# Point mutations in a nanobody against an HxlR-type helix-turn-helix protein

The surface covered by the nanobody lay on an HTH hxlR-type domain-containing protein from Bacteroidota. It comprised a largely nonpolar pair of strands, the proline-containing loop between them, and an adjoining helical face bearing charged side chains. All structures and statements about binding here came from computation, and none was measured experimentally.

Target sequence: MKSTTPENTKEKTDCAVTFCMAQIGGKWKPIILFRISKGTNRFTGLLKEISGINRQMLSKQLKELEKSGILERKLFPEIPPRVEYSLTPFGKSLLSVIQSMNRWGIKHQTKKKTKSAQSTNQLPLFD

Starting nanobody sequence: EVQLVESGGGVVQPGGSLRLSCAASGFTLSRKLNRWYRQAAGIERELIAAIGPDGLTRYVDSVKGRFTISRDNSENTMYLQMNSLRAEDTGLYYCATLVFEWDSTFTEYWGQGTLVTVSS

Structure prediction before any mutation:
């Protein structure tokens, strides 16, 4: 077990992934950002497209994303009034991260299906 | 307590001008949708002008070009400048503010109204 000094401990706790998780961590935020990036910018559209989220949770997540400076809520004085969510410049900087999550998921979800099929071939003819 | 108080109503000749004020207390106007309505005797209240947080405005056709909605965030007050007034502009004028929740539902808060009479 390596002994740590107070100075080494302080410096080693500043992992940049921790900062990223503070911004978009949790079950819902990356999914919400992905859908907004694809053009779904109204509350009811997000509620419909994101399976398993309820109104109270979606509202909470949007509020937190606005508070973090990732989303902004735009209010338009139309009749009836219109509310849209859009990515700020800071929020747009996260899109490459979100897209990487999506690509990884597609790739490894397929690999899990392939590995499940392999278990049926444990006794191949060899020899 | 959340309140909106209109002022500036009065009697004015056709073609004249008036400026209505709506002072807000208990909340700020700057991040809300703010509206003016009017109500003539025996008629339902109608929305005539609105202003959003970014200063984008909307007007109904009957007042477009004659009325201007504005907001002074430092005074927490919005205004309706009414020019080229006509007899049909006579009525009780209300200010309102929409406070939105993150699920896009809203609560509308109303003032008491200020009377504008346009007569010769």
């Amino acid at each position: 077990m390596k002994s740590t000094t107070p100075e080494n401990t302080k410096e080693k706790t500043d992992c940049a992934v921790t900062f990223c998780m503070a911004q978009i961590g949790g079950k819902w935020k990356p999914i919400i950002l992905f859908r907004i990036s694809k053009g779904t910018n109204r509350f009811t559209g997000l509620l419909k497209e994101i399976s398993g989220i309820n109104r109270q949770m979606l509202s909470k997540q949007l509020k937190e994303l606005e508070k973090s400076g990732i989303l902004e809520r735009k209010l338009f004085p139309e009749i009836p009034p219109r509310v849209e969510y859009s990515l700020t410049p800071f929020g747009k900087s996260l899109l490459s991260v979100i897209q990487s999550m999506n690509r990884w998921g597609i790739k490894h979800q397929t690999k899990k299906k392939t590995k499940s099929a392999q278990s049926t071939n444990q006794l191949p003819l060899f020899d | 307590e959340v309140q909106l108080v209109e002022s500036g109503g009065g009697v004015v000749q056709p073609g004249g001008s008036l400026r209505l004020s709506c002072a807000a207390s208990g909340f700020t106007l700057s991040r809300k949708l703010n509206r003016w309505y009017r109500q003539a005797a025996g008629i339902e209240r109608e929305l005539i002008a609105a202003i959003g947080p970014d200063g984008l405005t909307r007007y109904v056709d009957s007042v477009k070009g004659r009325f201007t909605i504005s907001r002074d965030n430092s005074e927490n007050t919005m205004y309706l400048q009414m020019n080229s007034l006509r007899a049909e502009d006579t009525g009780l004028y209300y200010c309102a503010t929409l406070v939105f929740e993150w699920d896009s539902t809203f609560t509308e808060y109303w003032g008491q109204g200020t009377l504008v009479t346009v007569s010769s």

Residues were numbered sequentially along each chain, without an antibody numbering scheme. In the starting model, the binder's CDR1, CDR2 and framework met the target between Leu75 and Ile79, while CDR3 reached from target Pro81 across the strands to the helices. Each step compared one mutation with the baseline, meaning the best design up to that point.

## 1. Arg35Met

Arg35Met gave a much worse predicted binder. Arg35, in CDR1, had only grazed target Glu78 and Pro81, yet with methionine the complex could not be modelled with confidence. The arginine may have offered a favorable charge near the glutamate or supported the neighboring binder loops, although its sparse contacts did not settle the matter. The starting design remained the baseline.

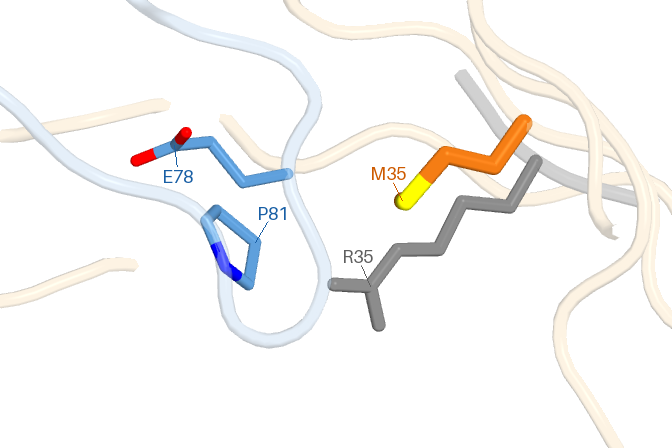
Arg35Met near target Glu78 and Pro81, with the old side chain in gray, the new one in orange and target residues in blue. Dashes in these pictures mark polar contacts in a single prediction; some don't hold up in repeat predictions, and the text doesn't count them.

## 2. Arg58Asn

Once Arg58Asn was made, the predicted interaction with the target was strengthened. Arg58, in CDR2, had rested against target Pro77. Asparagine kept that contact and added a hydrogen bond to the proline's backbone, and binder Ala50 also came to lie against Pro77. A short amide probably suited this loop because it could reach the backbone carbonyl without having to order a long, flexible side chain. Asn58 was carried forward.

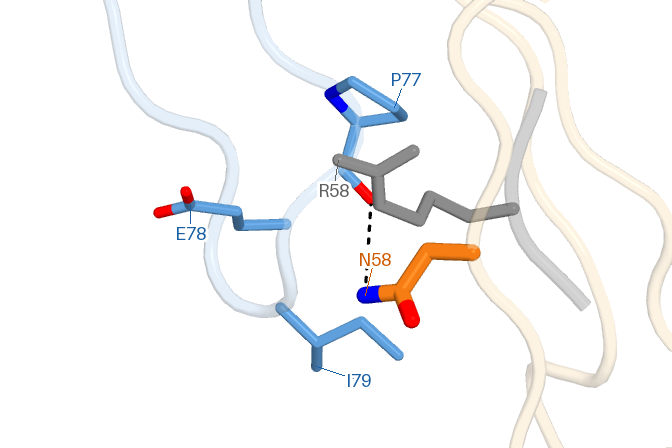
Arg58Asn beside target Pro77, Glu78 and Ile79.

## 3. Phe100Trp

According to the model, Phe100Trp likely diminished binding sharply. In the baseline, Phe100 of CDR3 lay against target Leu75, Pro81 and Val83 and made a backbone hydrogen bond to Arg73. The tryptophan variant had no reliable placement on the target. This nonpolar patch apparently accommodated a phenyl ring but not the larger indole, and Phe100 was retained.

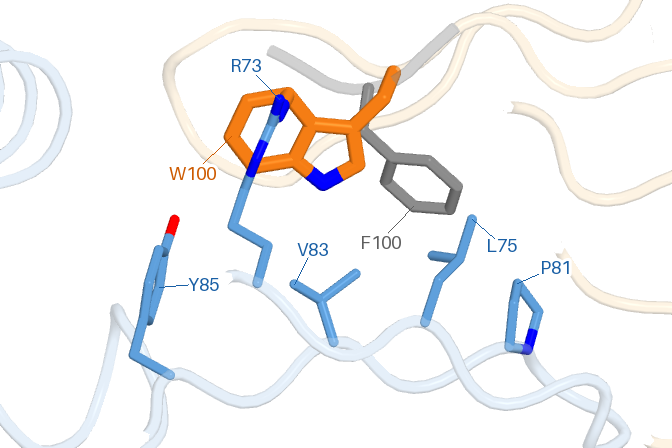
Phe100Trp among target Arg73, Leu75, Pro81, Val83 and Tyr85.

## 4. Asp103Leu

Asp103Leu produced a far poorer binder in the prediction. Asp103, in CDR3, had formed a salt bridge with target Arg55 and touched Phe43. Leucine branches similarly but cannot pair with arginine, and no dependable bound arrangement emerged. Loss of the charge pair was the likeliest cause, and the mutation was set aside.

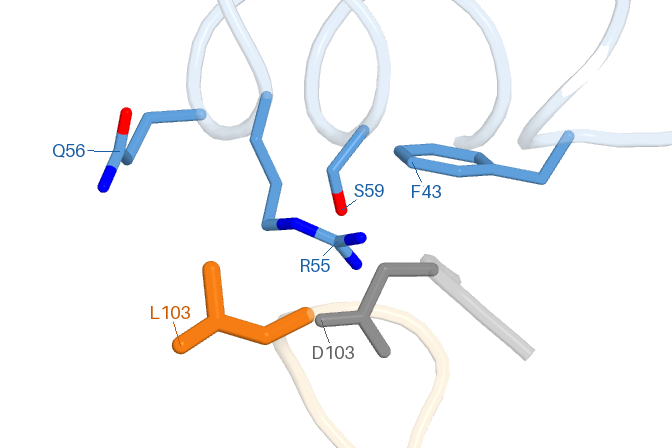
Asp103Leu, with the variant overlaid on the baseline pose, near target Phe43, Arg55, Gln56 and Ser59.

## 5. Leu33Ile

With Leu33Ile in place, the computed interaction was preserved at about the baseline level. Leu33, in CDR1, had contacted target Leu75 and Pro77, and isoleucine reached Phe76 as well. Elsewhere, binder Trp102 gained packing against target Tyr85, while binder Ala50 lost its contact with Pro77. Either aliphatic isomer seemed able to cover this nonpolar stretch. With no clear advantage to the change, the baseline kept Leu33.

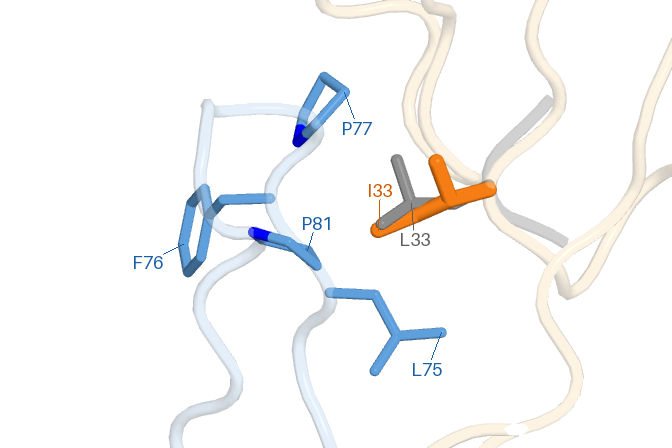
Leu33Ile beside target Leu75, Phe76, Pro77 and Pro81.

## 6. Ala50Val

The model indicated that Ala50Val likely weakened binding. Both alanine and valine at this CDR2 position sat against target Pro77, so the contacts alone did not explain the decline. The extra methyl groups may have crowded a spot that alanine already filled adequately. Ala50 stayed.

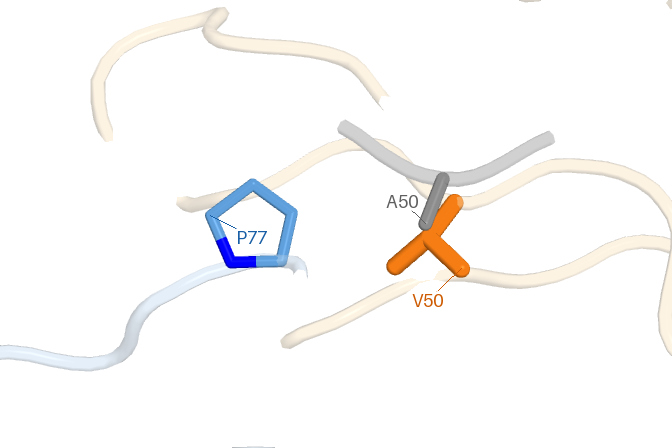
Ala50Val next to target Pro77.

## 7. Leu56Trp

Leu56Trp yielded a much weaker modelled binder. Leu56, in CDR2, had covered target Phe76 and Pro77, whereas the tryptophan variant could not be positioned with any certainty. Aromatic rings often pair well with phenylalanine and proline, but here a rigid indole was probably too large for the space that leucine occupied. The baseline was unchanged.

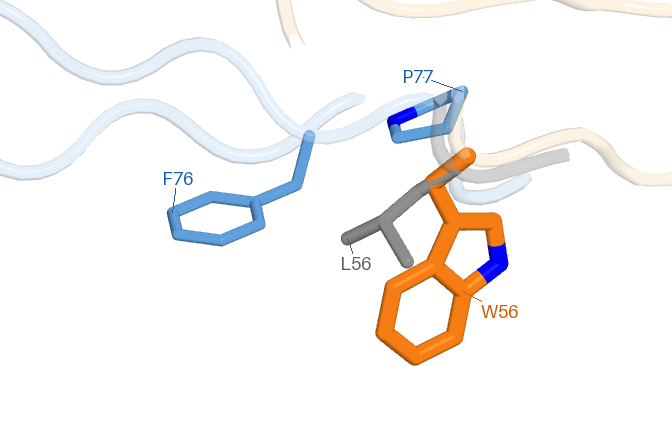
Leu56Trp beside target Phe76 and Pro77.

## 8. Gly52Tyr

Once Gly52Tyr was introduced, the predicted interaction was severely undermined. Gly52, in CDR2, had made only glancing contact with target Leu75 and Pro77, and tyrosine left the binding mode unresolved. The absence of a side chain may have been what let CDR2 approach the target so closely. Glycine was kept.

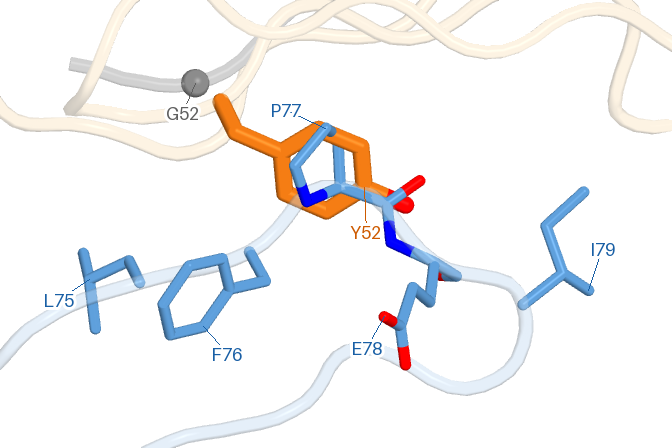
Gly52Tyr, with the variant overlaid on the baseline pose, near target Leu75, Phe76, Pro77, Glu78 and Ile79.

## 9. Lys32Tyr

By the model's account, Lys32Tyr likely enhanced binding greatly. Lys32, in CDR1, had no persistent contact with the target. Tyrosine only brushed target Leu75, although binder Trp102 also gained packing against target Tyr85. So little direct contact did not readily explain so large a gain. One possibility was that the ring steadied the binder's loops while removing a charge from the edge of a nonpolar patch. Tyr32 joined Asn58 in the baseline.

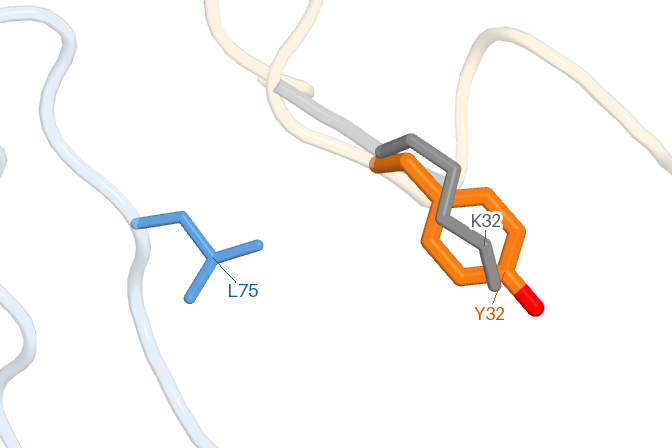
Lys32Tyr near target Leu75.

## 10. Leu98Ile

Leu98Ile made for a far worse predicted binder. Leu98, near the start of CDR3, had leaned on target Pro81, and the isoleucine variant gave no trustworthy complex. Because the two residues match in size and are both nonpolar, shape was the probable cause: branching next to the backbone may have disturbed the base of the loop. Leu98 was retained.

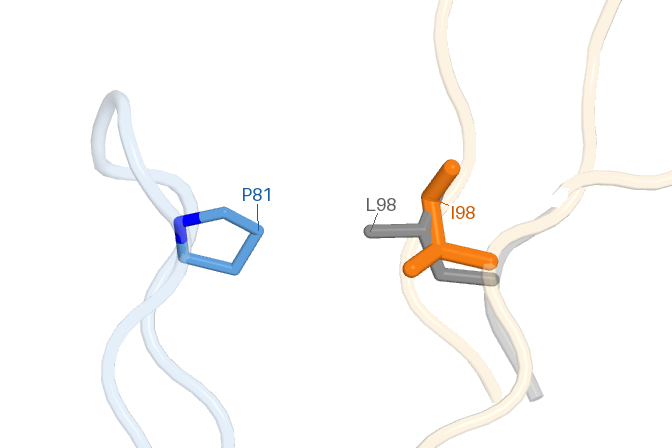
Leu98Ile next to target Pro81.

## 11. Trp102Asp

After Trp102Asp, the computed interaction was greatly weakened. Trp102, in CDR3, had nestled against Ser59, Leu62, Lys63 and Glu66 of a target helix and Arg73 and Tyr85 of the strands. It also made a hydrogen bond to Glu66 and a backbone hydrogen bond to Tyr85. Aspartate instead contacted target Phe43 and formed a salt bridge with Arg55.

The effects spread along CDR3. Binder Asp103 lost its own salt bridge to target Arg55, gaining a hydrogen bond to the Phe43 backbone and contact with Val83. Binder Glu101 lost its backbone hydrogen bond to target Arg73, and binder Leu98 came away from target Pro81. The new charge pair thus appeared merely to replace an existing one, at the cost of the indole's broad packing. The mutation was not kept.

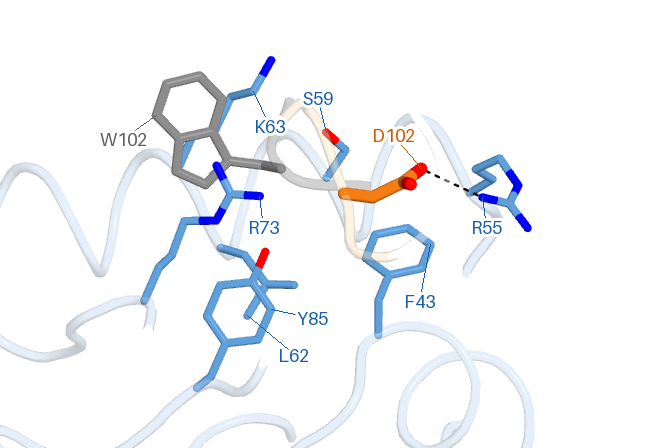
Trp102Asp among target Phe43, Arg55, Ser59, Leu62, Lys63, Arg73 and Tyr85.

## 12. Phe106Trp

The model suggested that Phe106Trp likely reduced binding. Either ring at this CDR3 position lay against target Pro81. With tryptophan, however, binder Leu33 lost contact with target Phe76, and binder Ser104 with target Val83. The bulkier ring may have shifted the nanobody enough to loosen its fit elsewhere. The baseline stood.

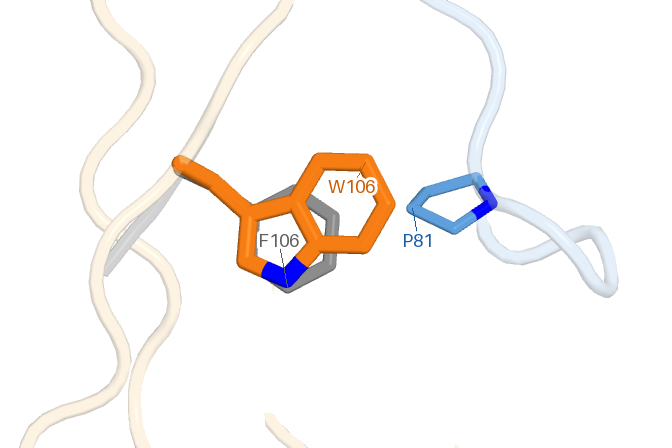
Phe106Trp beside target Pro81.

## 13. Ser104Gly

Ser104Gly resulted in a much poorer computed binder. Ser104, in CDR3, had touched target Val83, whereas glycine made no lasting contact with the target. Beyond that small loss, glycine probably made the backbone more flexible right beside binder Trp102 and Asp103, raising the cost of holding them in place. The mutation was dropped.

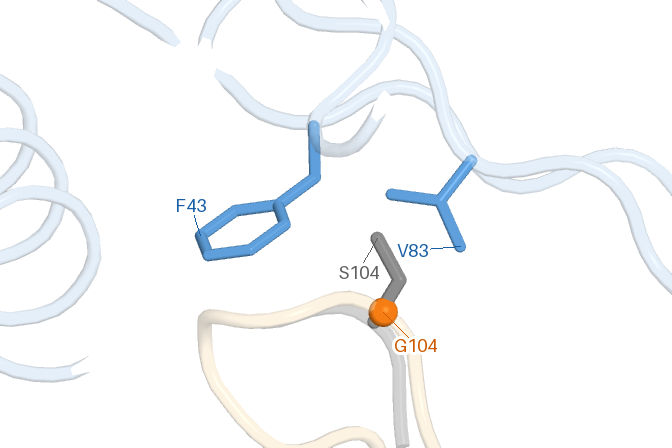
Ser104Gly near target Phe43 and Val83.

## 14. Pro53Val

Once Pro53Val was made, the modelled interaction was badly undermined. Pro53, in CDR2, had rested on target Leu75, and the valine variant found no convincing position on the target. Valine is also small and nonpolar, so the backbone restraint or particular shape of the proline ring was probably what mattered. Pro53 remained in the baseline.

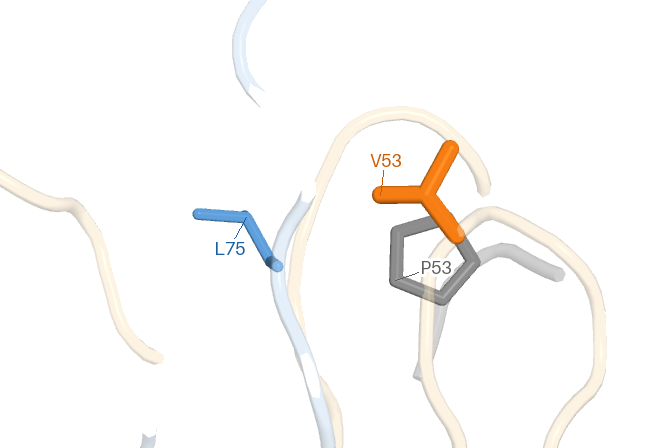
Pro53Val next to target Leu75.

## 15. Ser104Ile

Judging from the model, Ser104Ile likely diminished binding. Serine had contacted target Val83, and isoleucine extended from CDR3 to Phe43 as well, but the added contact did not translate into a gain. A bulky, branched residue may have strained the loop. Together with the larger decline for glycine, this suggested a preference for a small side chain, and Ser104 was retained.

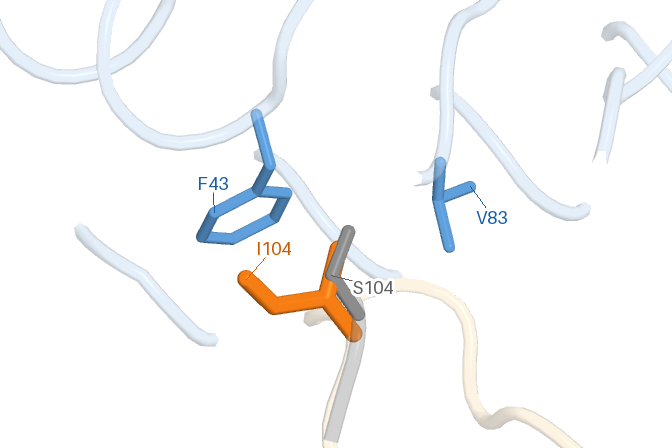
Ser104Ile near target Phe43 and Val83.

## 16. Phe106Tyr

Phe106Tyr gave a better predicted binder. Tyrosine preserved the contact between this CDR3 position and target Pro81, while binder Leu98 ceased to pack against that proline. No new hydrogen bond to the target appeared, and the contacts left the improvement unexplained. Given the result with tryptophan, a six-membered ring may have fitted best, with the hydroxyl suiting a partly exposed edge. Tyr106 was carried forward.

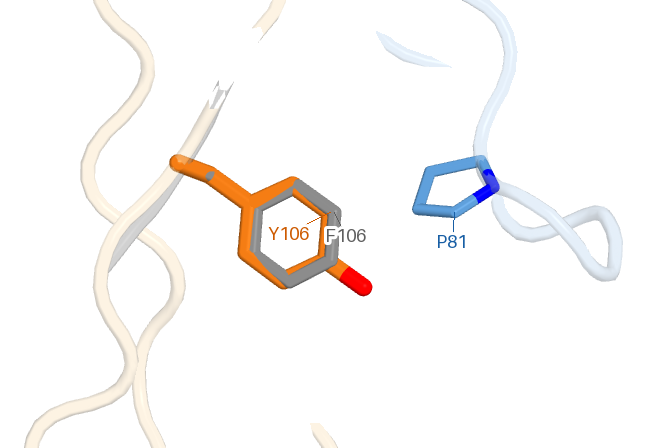
Phe106Tyr beside target Pro81.

## The best design and the target's preferences

The best design of the series combined Lys32Tyr, Arg58Asn and Phe106Tyr. It was predicted to bind far better than the starting nanobody, and its interface was modelled with confidence.

Final nanobody sequence: EVQLVESGGGVVQPGGSLRLSCAASGFTLSRYLNRWYRQAAGIERELIAAIGPDGLTNYVDSVKGRFTISRDNSENTMYLQMNSLRAEDTGLYYCATLVFEWDSTYTEYWGQGTLVTVSS

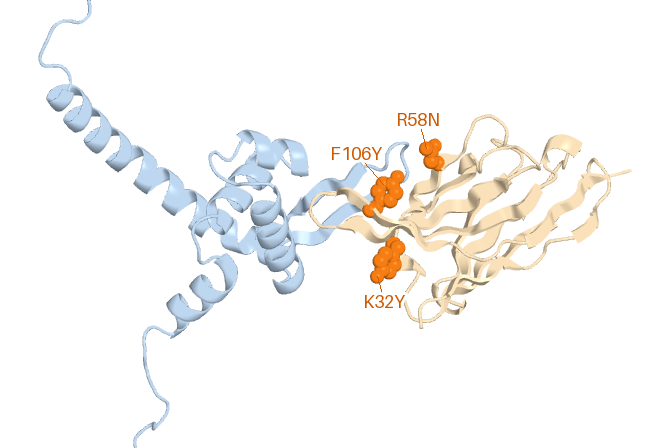
The whole final complex, with the target in pale blue, the binder in pale orange and the side chains that differ from the start as orange spheres.

On the helical side of the site, the predictions favored tryptophan at binder position 102, spanning helix and strands, and an acidic residue at 103 facing target Arg55. Over the strands and loop, they favored phenylalanine at 100 against target Leu75, Pro81 and Val83, a small serine at 104 beside Val83, and tyrosine at 106 on Pro81.

Along target Leu75 to Pro77, the preferred binder surface was compact and mostly nonpolar: leucine or isoleucine at 33, alanine at 50, proline at 53 and leucine at 56, with asparagine at 58 bonding to the target backbone. Binder Tyr32, Arg35, Gly52 and Leu98 were also favored over the alternatives tested, despite little direct contact.

The predictions argued against added bulk at binder positions 50, 52, 56, 100 and 104, tryptophan at 106, aspartate at 102, and loss of charge at 35 or 103. They also disfavored changes liable to alter loop shape or stiffness, namely valine at 53, isoleucine at 98 and glycine at 104. Overall, predicted binding to this target benefited more from close fit and well-placed polar groups than from larger hydrophobic side chains.